The binder covers a surface of the bacterial tRNA threonylcarbamoyladenosine biosynthesis protein TsaE that is built mostly from loops, with aromatic side chains scattered among threonines, glycines and charged groups.

Target sequence: MGRQSASGDRKAVKRFIADEKETRALGAEFGVQLKVGDVVFLYGDLGAGKTTFVRGLLDGLGWEGAVRSPTFTLIQTYDTEPPILHTDLYRVRSWEGLGLEDYMDDHVMLLEWPDRAAGLVPEEEAWQVRIDFAETGRNVEIVRPLRSKSA

The starting design is a helical minibinder of 73 residues: SNMTKEELMDRLKELYFRIVDYFDNGASVEAMREAIAAALEVAREYGEEKGMPLLYASMKEILGLFEEEIEAQ

Folding the sequences together gives this model.
Amino acid sequence: MGRQSASGDRKAVKRFIADEKETRALGAEFGVQLKVGDVVFLYGDLGAGKTTFVRGLLDGLGWEGAVRSPTFTLIQTYDTEPPILHTDLYRVRSWEGLGLEDYMDDHVMLLEWPDRAAGLVPEEEAWQVRIDFAETGRNVEIVRPLRSKSA
Amino acid sequence: SNMTKEELMDRLKELYFRIVDYFDNGASVEAMREAIAAALEVAREYGEEKGMPLLYASMKEILGLFEEEIEAQ
């Protein structure tokens, strides 16, 4: 029964990244795959490189403005193509008070601290980006959502 | 008598989240800057003494963005 999980279908990308430049480059490569309606769960402990990854993602979409932390303001939006909503769920009890539903049809949503995103979308229907410490760099895993069904 | 990696990460998280709580509660810019400086020092120790230089670099980037947000107030 439990051979391989639903995540094992060749949808994952696994990379070792050695420095911040490679982190930004991977973010840029990832960001160009995103389409409106995508939700991205961004996992990683403090200091793992999530901010650098998001900066690279925005760079790859042509963003030239300031990149700001959503930790304080809760939500940052960027008028890229596709438009990006970046949110940090650490300091909220739940996402439901943030009005994220109003953005789902028009934005890609990048969520930091997605443990607090229960009920927004099933984990299997979101991109999962996991950045973990390694001895001399980071291991990054990007798992594609399993959604292929028509609406 | 140095802290372990786990103790340093716990302290770093405590300071990081203290900065966030300070922002939520309207703490002075000075209090937030003091907490940022303390977090940078913990990150430096973690990076230099526990062999995690990319963690230190990442934390400098994060806390730099916090400095910019505080100054934009």

All structures and binding outcomes here are computed predictions, not assay results.

At the start, binder helix 1 runs past the target's L46, Y90 and R91. Helix 3 passes the target's G47, R55 and F72, and the loop leading into it lies against the target's F133. Each variant swaps one or two binder residues in the parent, meaning the best design so far, and only an improvement replaces that parent.

Modelling M52K suggests poorer binding to the target. The loop methionine rests on the target's F133, whereas the lysine variant cannot be placed on the target with confidence. A charged tip is probably a poor substitute for a nonpolar one beside that ring.

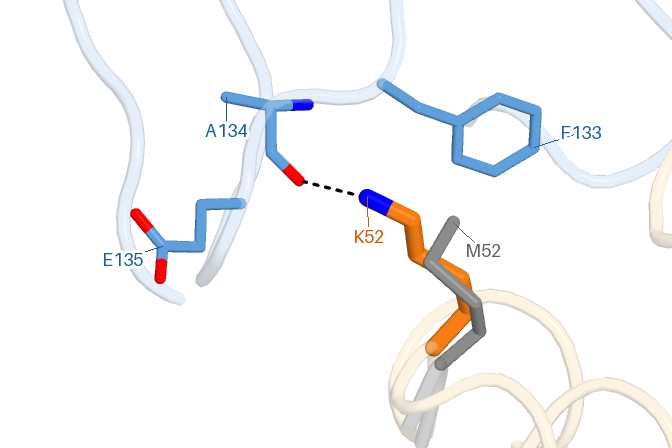
M52K near target F133, A134 and E135, with the old side chain gray, the new one orange and target residues blue. These views use one predicted model apiece and draw its polar contacts as dashes; the text goes by what most predictions agree on, which may be fewer bonds.

The binder bearing I70S is predicted to stick less well than the parent. I70, in helix 3, has no stable target contact, yet serine leaves the binding mode uncertain. The contacts do not explain this, though serine may weaken the helix.

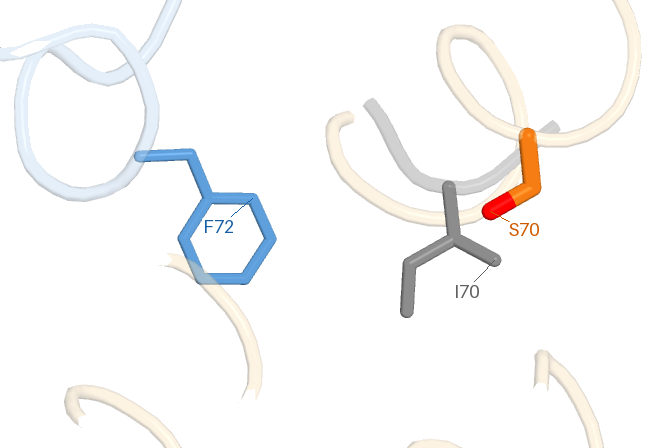
I70S near target F72, with the variant laid onto the parent's pose.

Together, V20I and L54G are predicted to be highly favorable for binding. In helix 1, isoleucine keeps valine's contacts with the target's T71 and R91 and also reaches Y90. In the loop, glycine gives up leucine's contacts with the target's D19 and G137 and only grazes R138. Its neighbors gain partners: binder P53 meets target T136 and hydrogen bonds through its backbone to target R138, while binder L55 meets target G47. Extra nonpolar bulk and a more flexible loop may both help, but the credit cannot be divided. Both swaps carry forward.

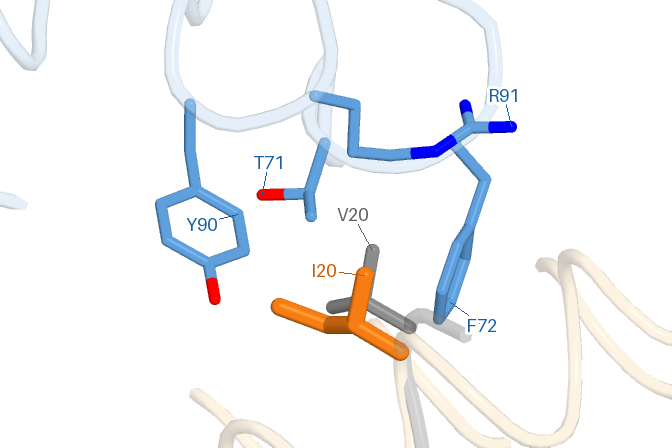
V20I among target T71, F72, Y90 and R91.

Judged against this new parent, the F66L variant's modelled hold is firmer. Leucine in helix 3 still lies against the target's T71 and F72 but no longer against S69, and binder E69 loses contact with that same F72. The smaller hydrophobic side chain may simply fit more comfortably. F66L is kept.

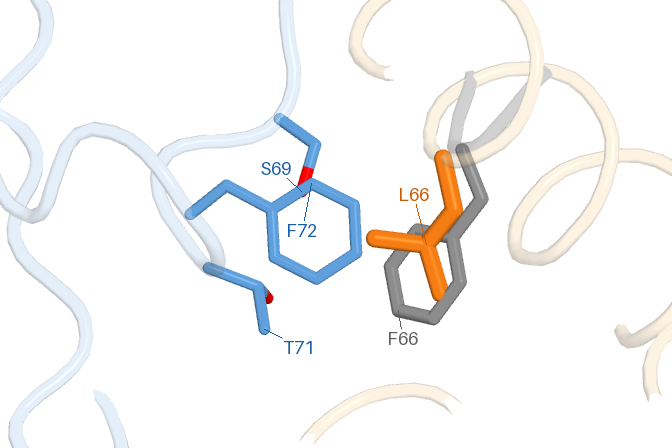
F66L beside target S69, T71 and F72.

Predicted affinity increases again following F17Q. The helix 1 phenylalanine touches the target's Y90 and W113. Glutamine gives up W113 but adds a hydrogen bond to Y90, which binder Y16 now also touches, while binder I20 leaves target T71. A polar partner seems to suit this tyrosine better than a purely nonpolar ring, and the variant becomes the parent.

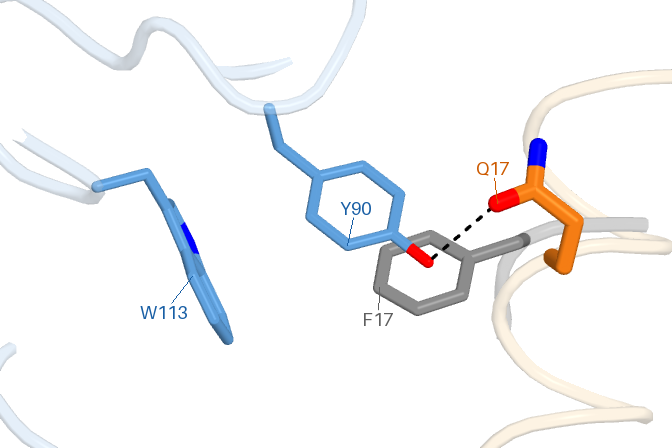
F17Q beside target Y90 and W113.

The computed effect of E69Y on binding is a large reduction. This helix 3 glutamate forms a salt bridge with the target's R68, whereas tyrosine finds no lasting partner. Binder E68 takes over the bridge, but binder L55 loses target F133, and binder S58 and M59 lose contacts with target G47. The replacement bridge apparently cannot make up for disruption along the helix.

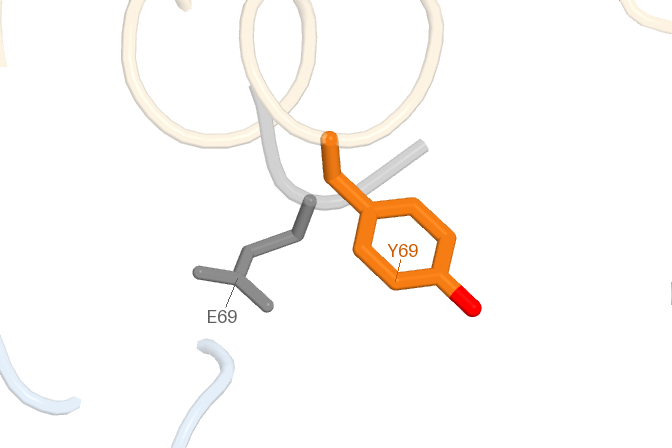
E69Y, with the parent laid onto the variant's pose.

Modelling L65F with L66D suggests poorer binding. In the parent's helix 3, L65 only skims the target, while L66 sits against the target's T71 and F72. Neither replacement keeps a stable contact, and binder I70 loses the contact with target F72 that it has in the current parent. A carboxylate beside an aromatic patch is a plausible culprit, although the pair does not isolate it.

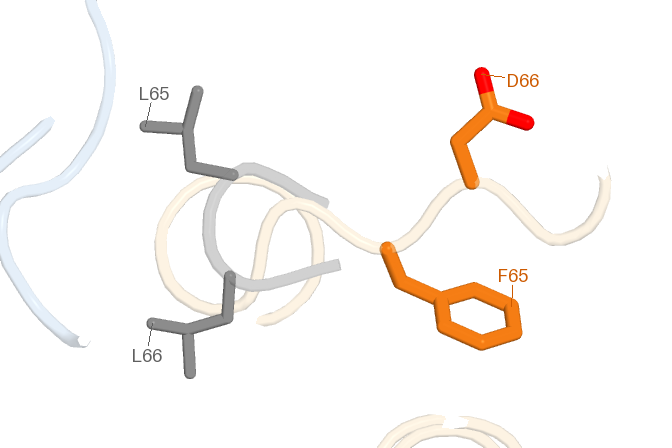
L65F and L66D, with the parent laid onto the variant's pose.

The binder bearing I62E is expected to stick about as well as the parent. Either side chain at this helix 3 position merely brushes the target's L46, G47 and T51, which may be why a new charge is tolerated. The parent keeps isoleucine.

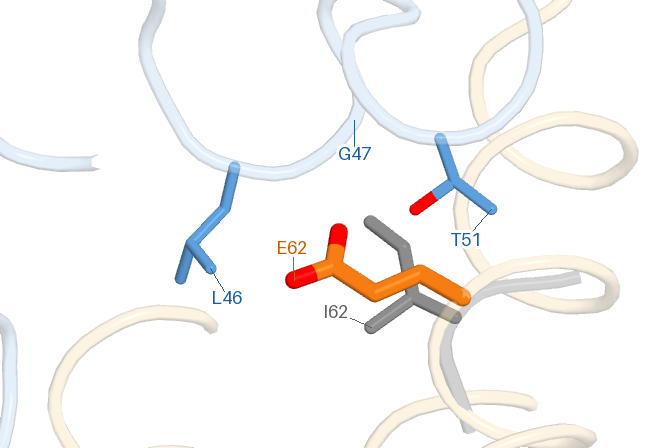
I62E near target L46, G47 and T51.

Combining Y16R and E61K is strongly unfavorable for predicted binding. Y16 in helix 1 lies on the target's L46 and Y90. E61 in helix 3 hydrogen bonds to the target's T52 and forms a salt bridge with R55. No reliable complex emerges for the variant. Lost aromatic packing and a positive charge facing arginine could each contribute.

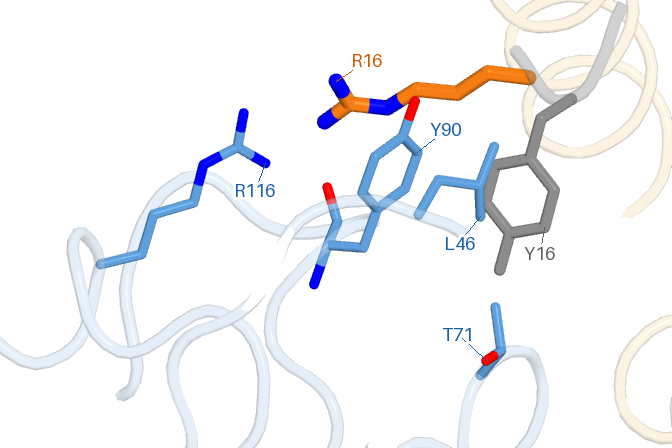
Y16R near target L46, T71, Y90 and R116, with the variant laid onto the parent's pose.

The I70L variant's computed hold is neither clearly firmer nor looser than the parent's. Both isomers rest on the target's F72, and binder M32 now touches that ring too. Set beside the serine result, this suggests that hydrophobic bulk matters more here than branching. The swap is not kept.

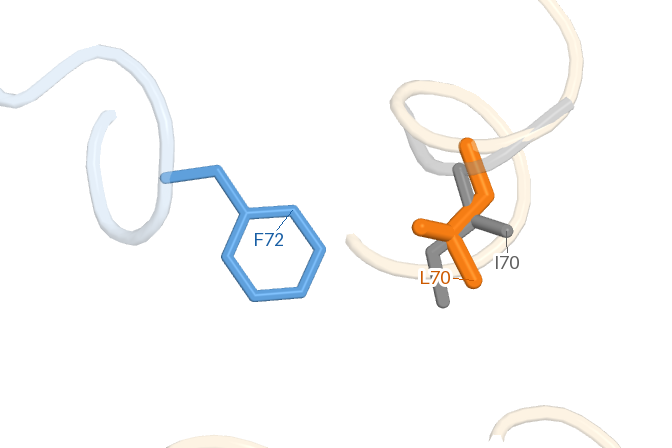
I70L beside target F72.

Predicted affinity decreases following I20T. Threonine touches the same target residues as isoleucine, Y90 and R91, so the contacts alone give no explanation. A smaller, more polar side chain may cover them less effectively.

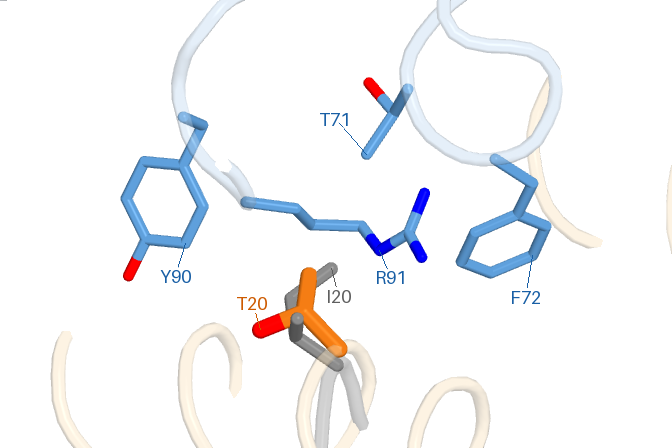
I20T among target T71, F72, Y90 and R91.

The modelled effect of L55F with M59Q is a steep drop in binding. Early in helix 3, L55 contacts the target's G47 and F133, and M59 contacts its L46 and G47. With both swapped, the binder has no dependable placement. Packing against glycine means approaching the backbone closely, which may leave little tolerance for a larger ring or a polar amide.

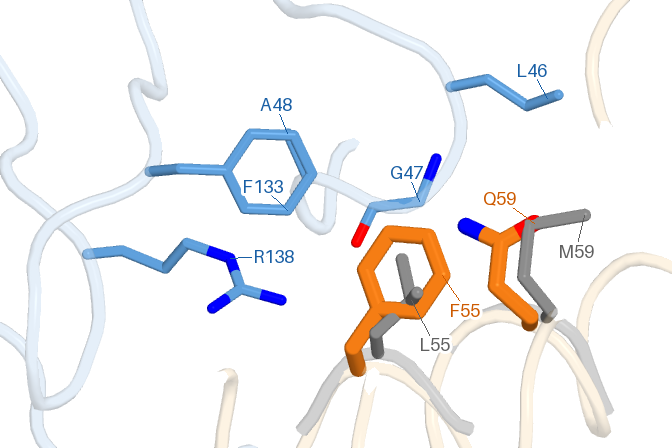
L55F and M59Q near target L46, G47 and F133, with the variant laid onto the parent's pose.

Calculations on Q17M with E61H suggest much poorer binding. Methionine still touches the target's Y90 but loses the hydrogen bond. Histidine lies against the target's T51 and R55, without glutamate's salt bridge or its hydrogen bonds to T52. Both swaps trade polar bonds for simple contact, which likely accounts for their joint cost.

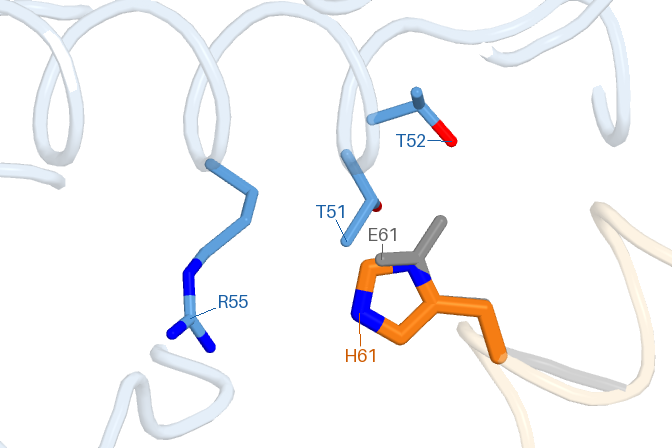
E61H beside target T51, T52 and R55.

The binder bearing F23Y is predicted to stick about as well as the parent. Either ring on helix 1 meets the target's F72 and R91, and binder M32 gains contact with F72. The added hydroxyl appears to find no bonding partner, and the parent stays unchanged.

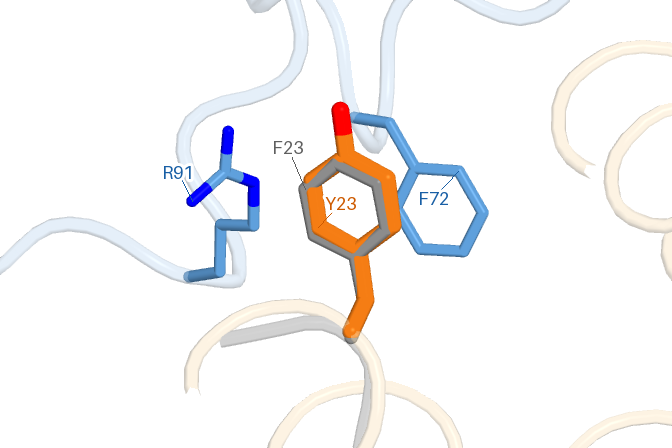
F23Y beside target F72 and R91.

L65Y is unfavorable for computed binding. Leucine lightly touches the target's T51, R55, V67 and S69, while tyrosine settles on R68. Despite some new contacts elsewhere, binder S58 loses its hydrogen bond to target G47, and binder Q17 and P53 lose their packing against target Y90 and T136, respectively. The bulky ring may shift how the whole binder sits.

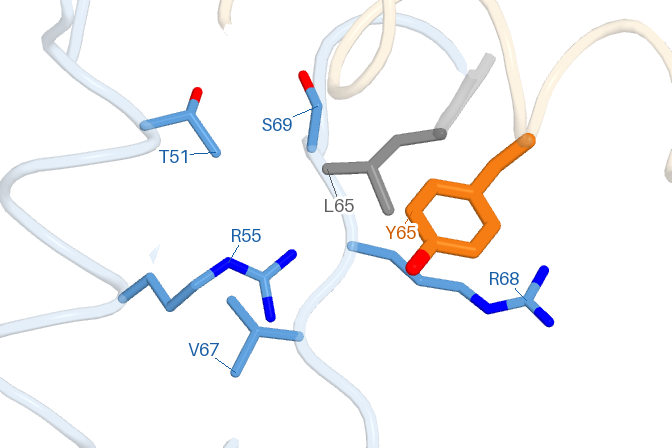
L65Y near target T51, R55, V67, R68 and S69.

Judged against the parent, the variant with Q17K and L55Q has a looser predicted hold. Lysine hardly reaches the target's Y90, so that hydrogen bond disappears. Glutamine at 55 keeps leucine's partners, target G47 and F133, but brings a polar group to a nonpolar contact. Nearby, the backbone hydrogen bond to target R138 passes from binder P53 to G54. Either swap could be responsible for the decline.

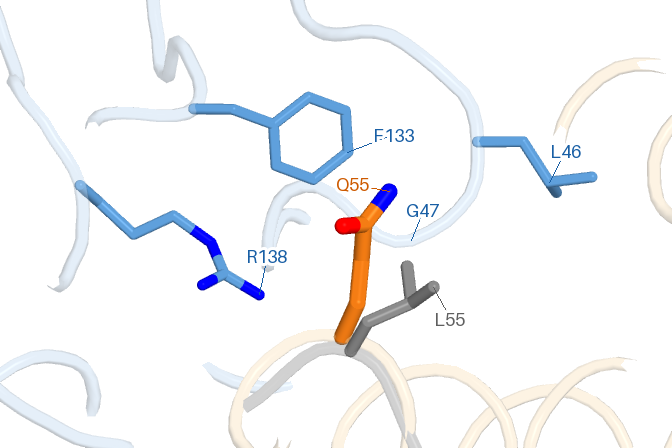
L55Q near target L46, G47, F133 and R138.

Expected affinity falls sharply following L12Y and E69I. In the parent, L12 of helix 1 rests on the target's L46, and E69 pairs with the target's R68. The variant's position on the target is too uncertain to read contacts from. Crowding by tyrosine and removal of the negative charge are both plausible causes, the latter consistent with E69Y.

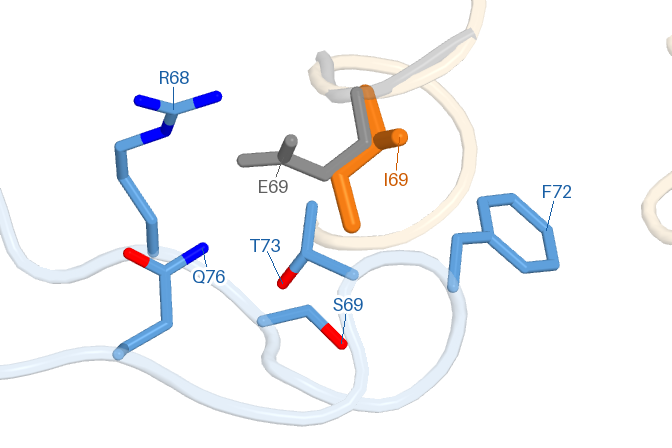
E69I near target R68, S69 and F72, with the variant laid onto the parent's pose.

The best design overall carries F17Q, V20I, L54G and F66L. Its complex is modelled with confidence, and it is predicted to bind far better than the start.

Final sequence: SNMTKEELMDRLKELYQRIIDYFDNGASVEAMREAIAAALEVAREYGEEKGMPGLYASMKEILGLLEEEIEAQ

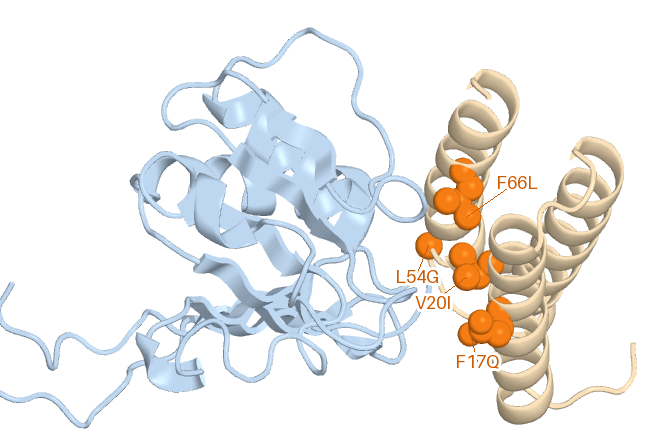
The final complex, with the target pale blue, the binder pale orange and the side chains changed from the start as orange spheres.

The predictions favor a binder that combines close nonpolar packing with well-placed polar bonds. On helix 1, they favor glutamine at 17 to hydrogen bond with target Y90, and isoleucine over threonine at 20. The largest gain pairs that isoleucine with glycine at loop position 54. Binder L12, Y16, M52, L55 and M59 cover the target's L46, G47 and F133, while an aromatic ring at 23, leucine at 66 and isoleucine or leucine at 70 surround its F72. Glutamates at binder positions 61 and 69 answer the target's R55 and R68.

The predictions disfavor lysine at 52, serine at 70 and tyrosine at 65 or 69. Paired swaps also argue, less directly, against removing the charge at 61, enlarging 12 or 55, and putting charged or strongly polar groups at 16, 55, 59 or 66. Glutamate at 62 and tyrosine at 23 are tolerated but bring no predicted gain.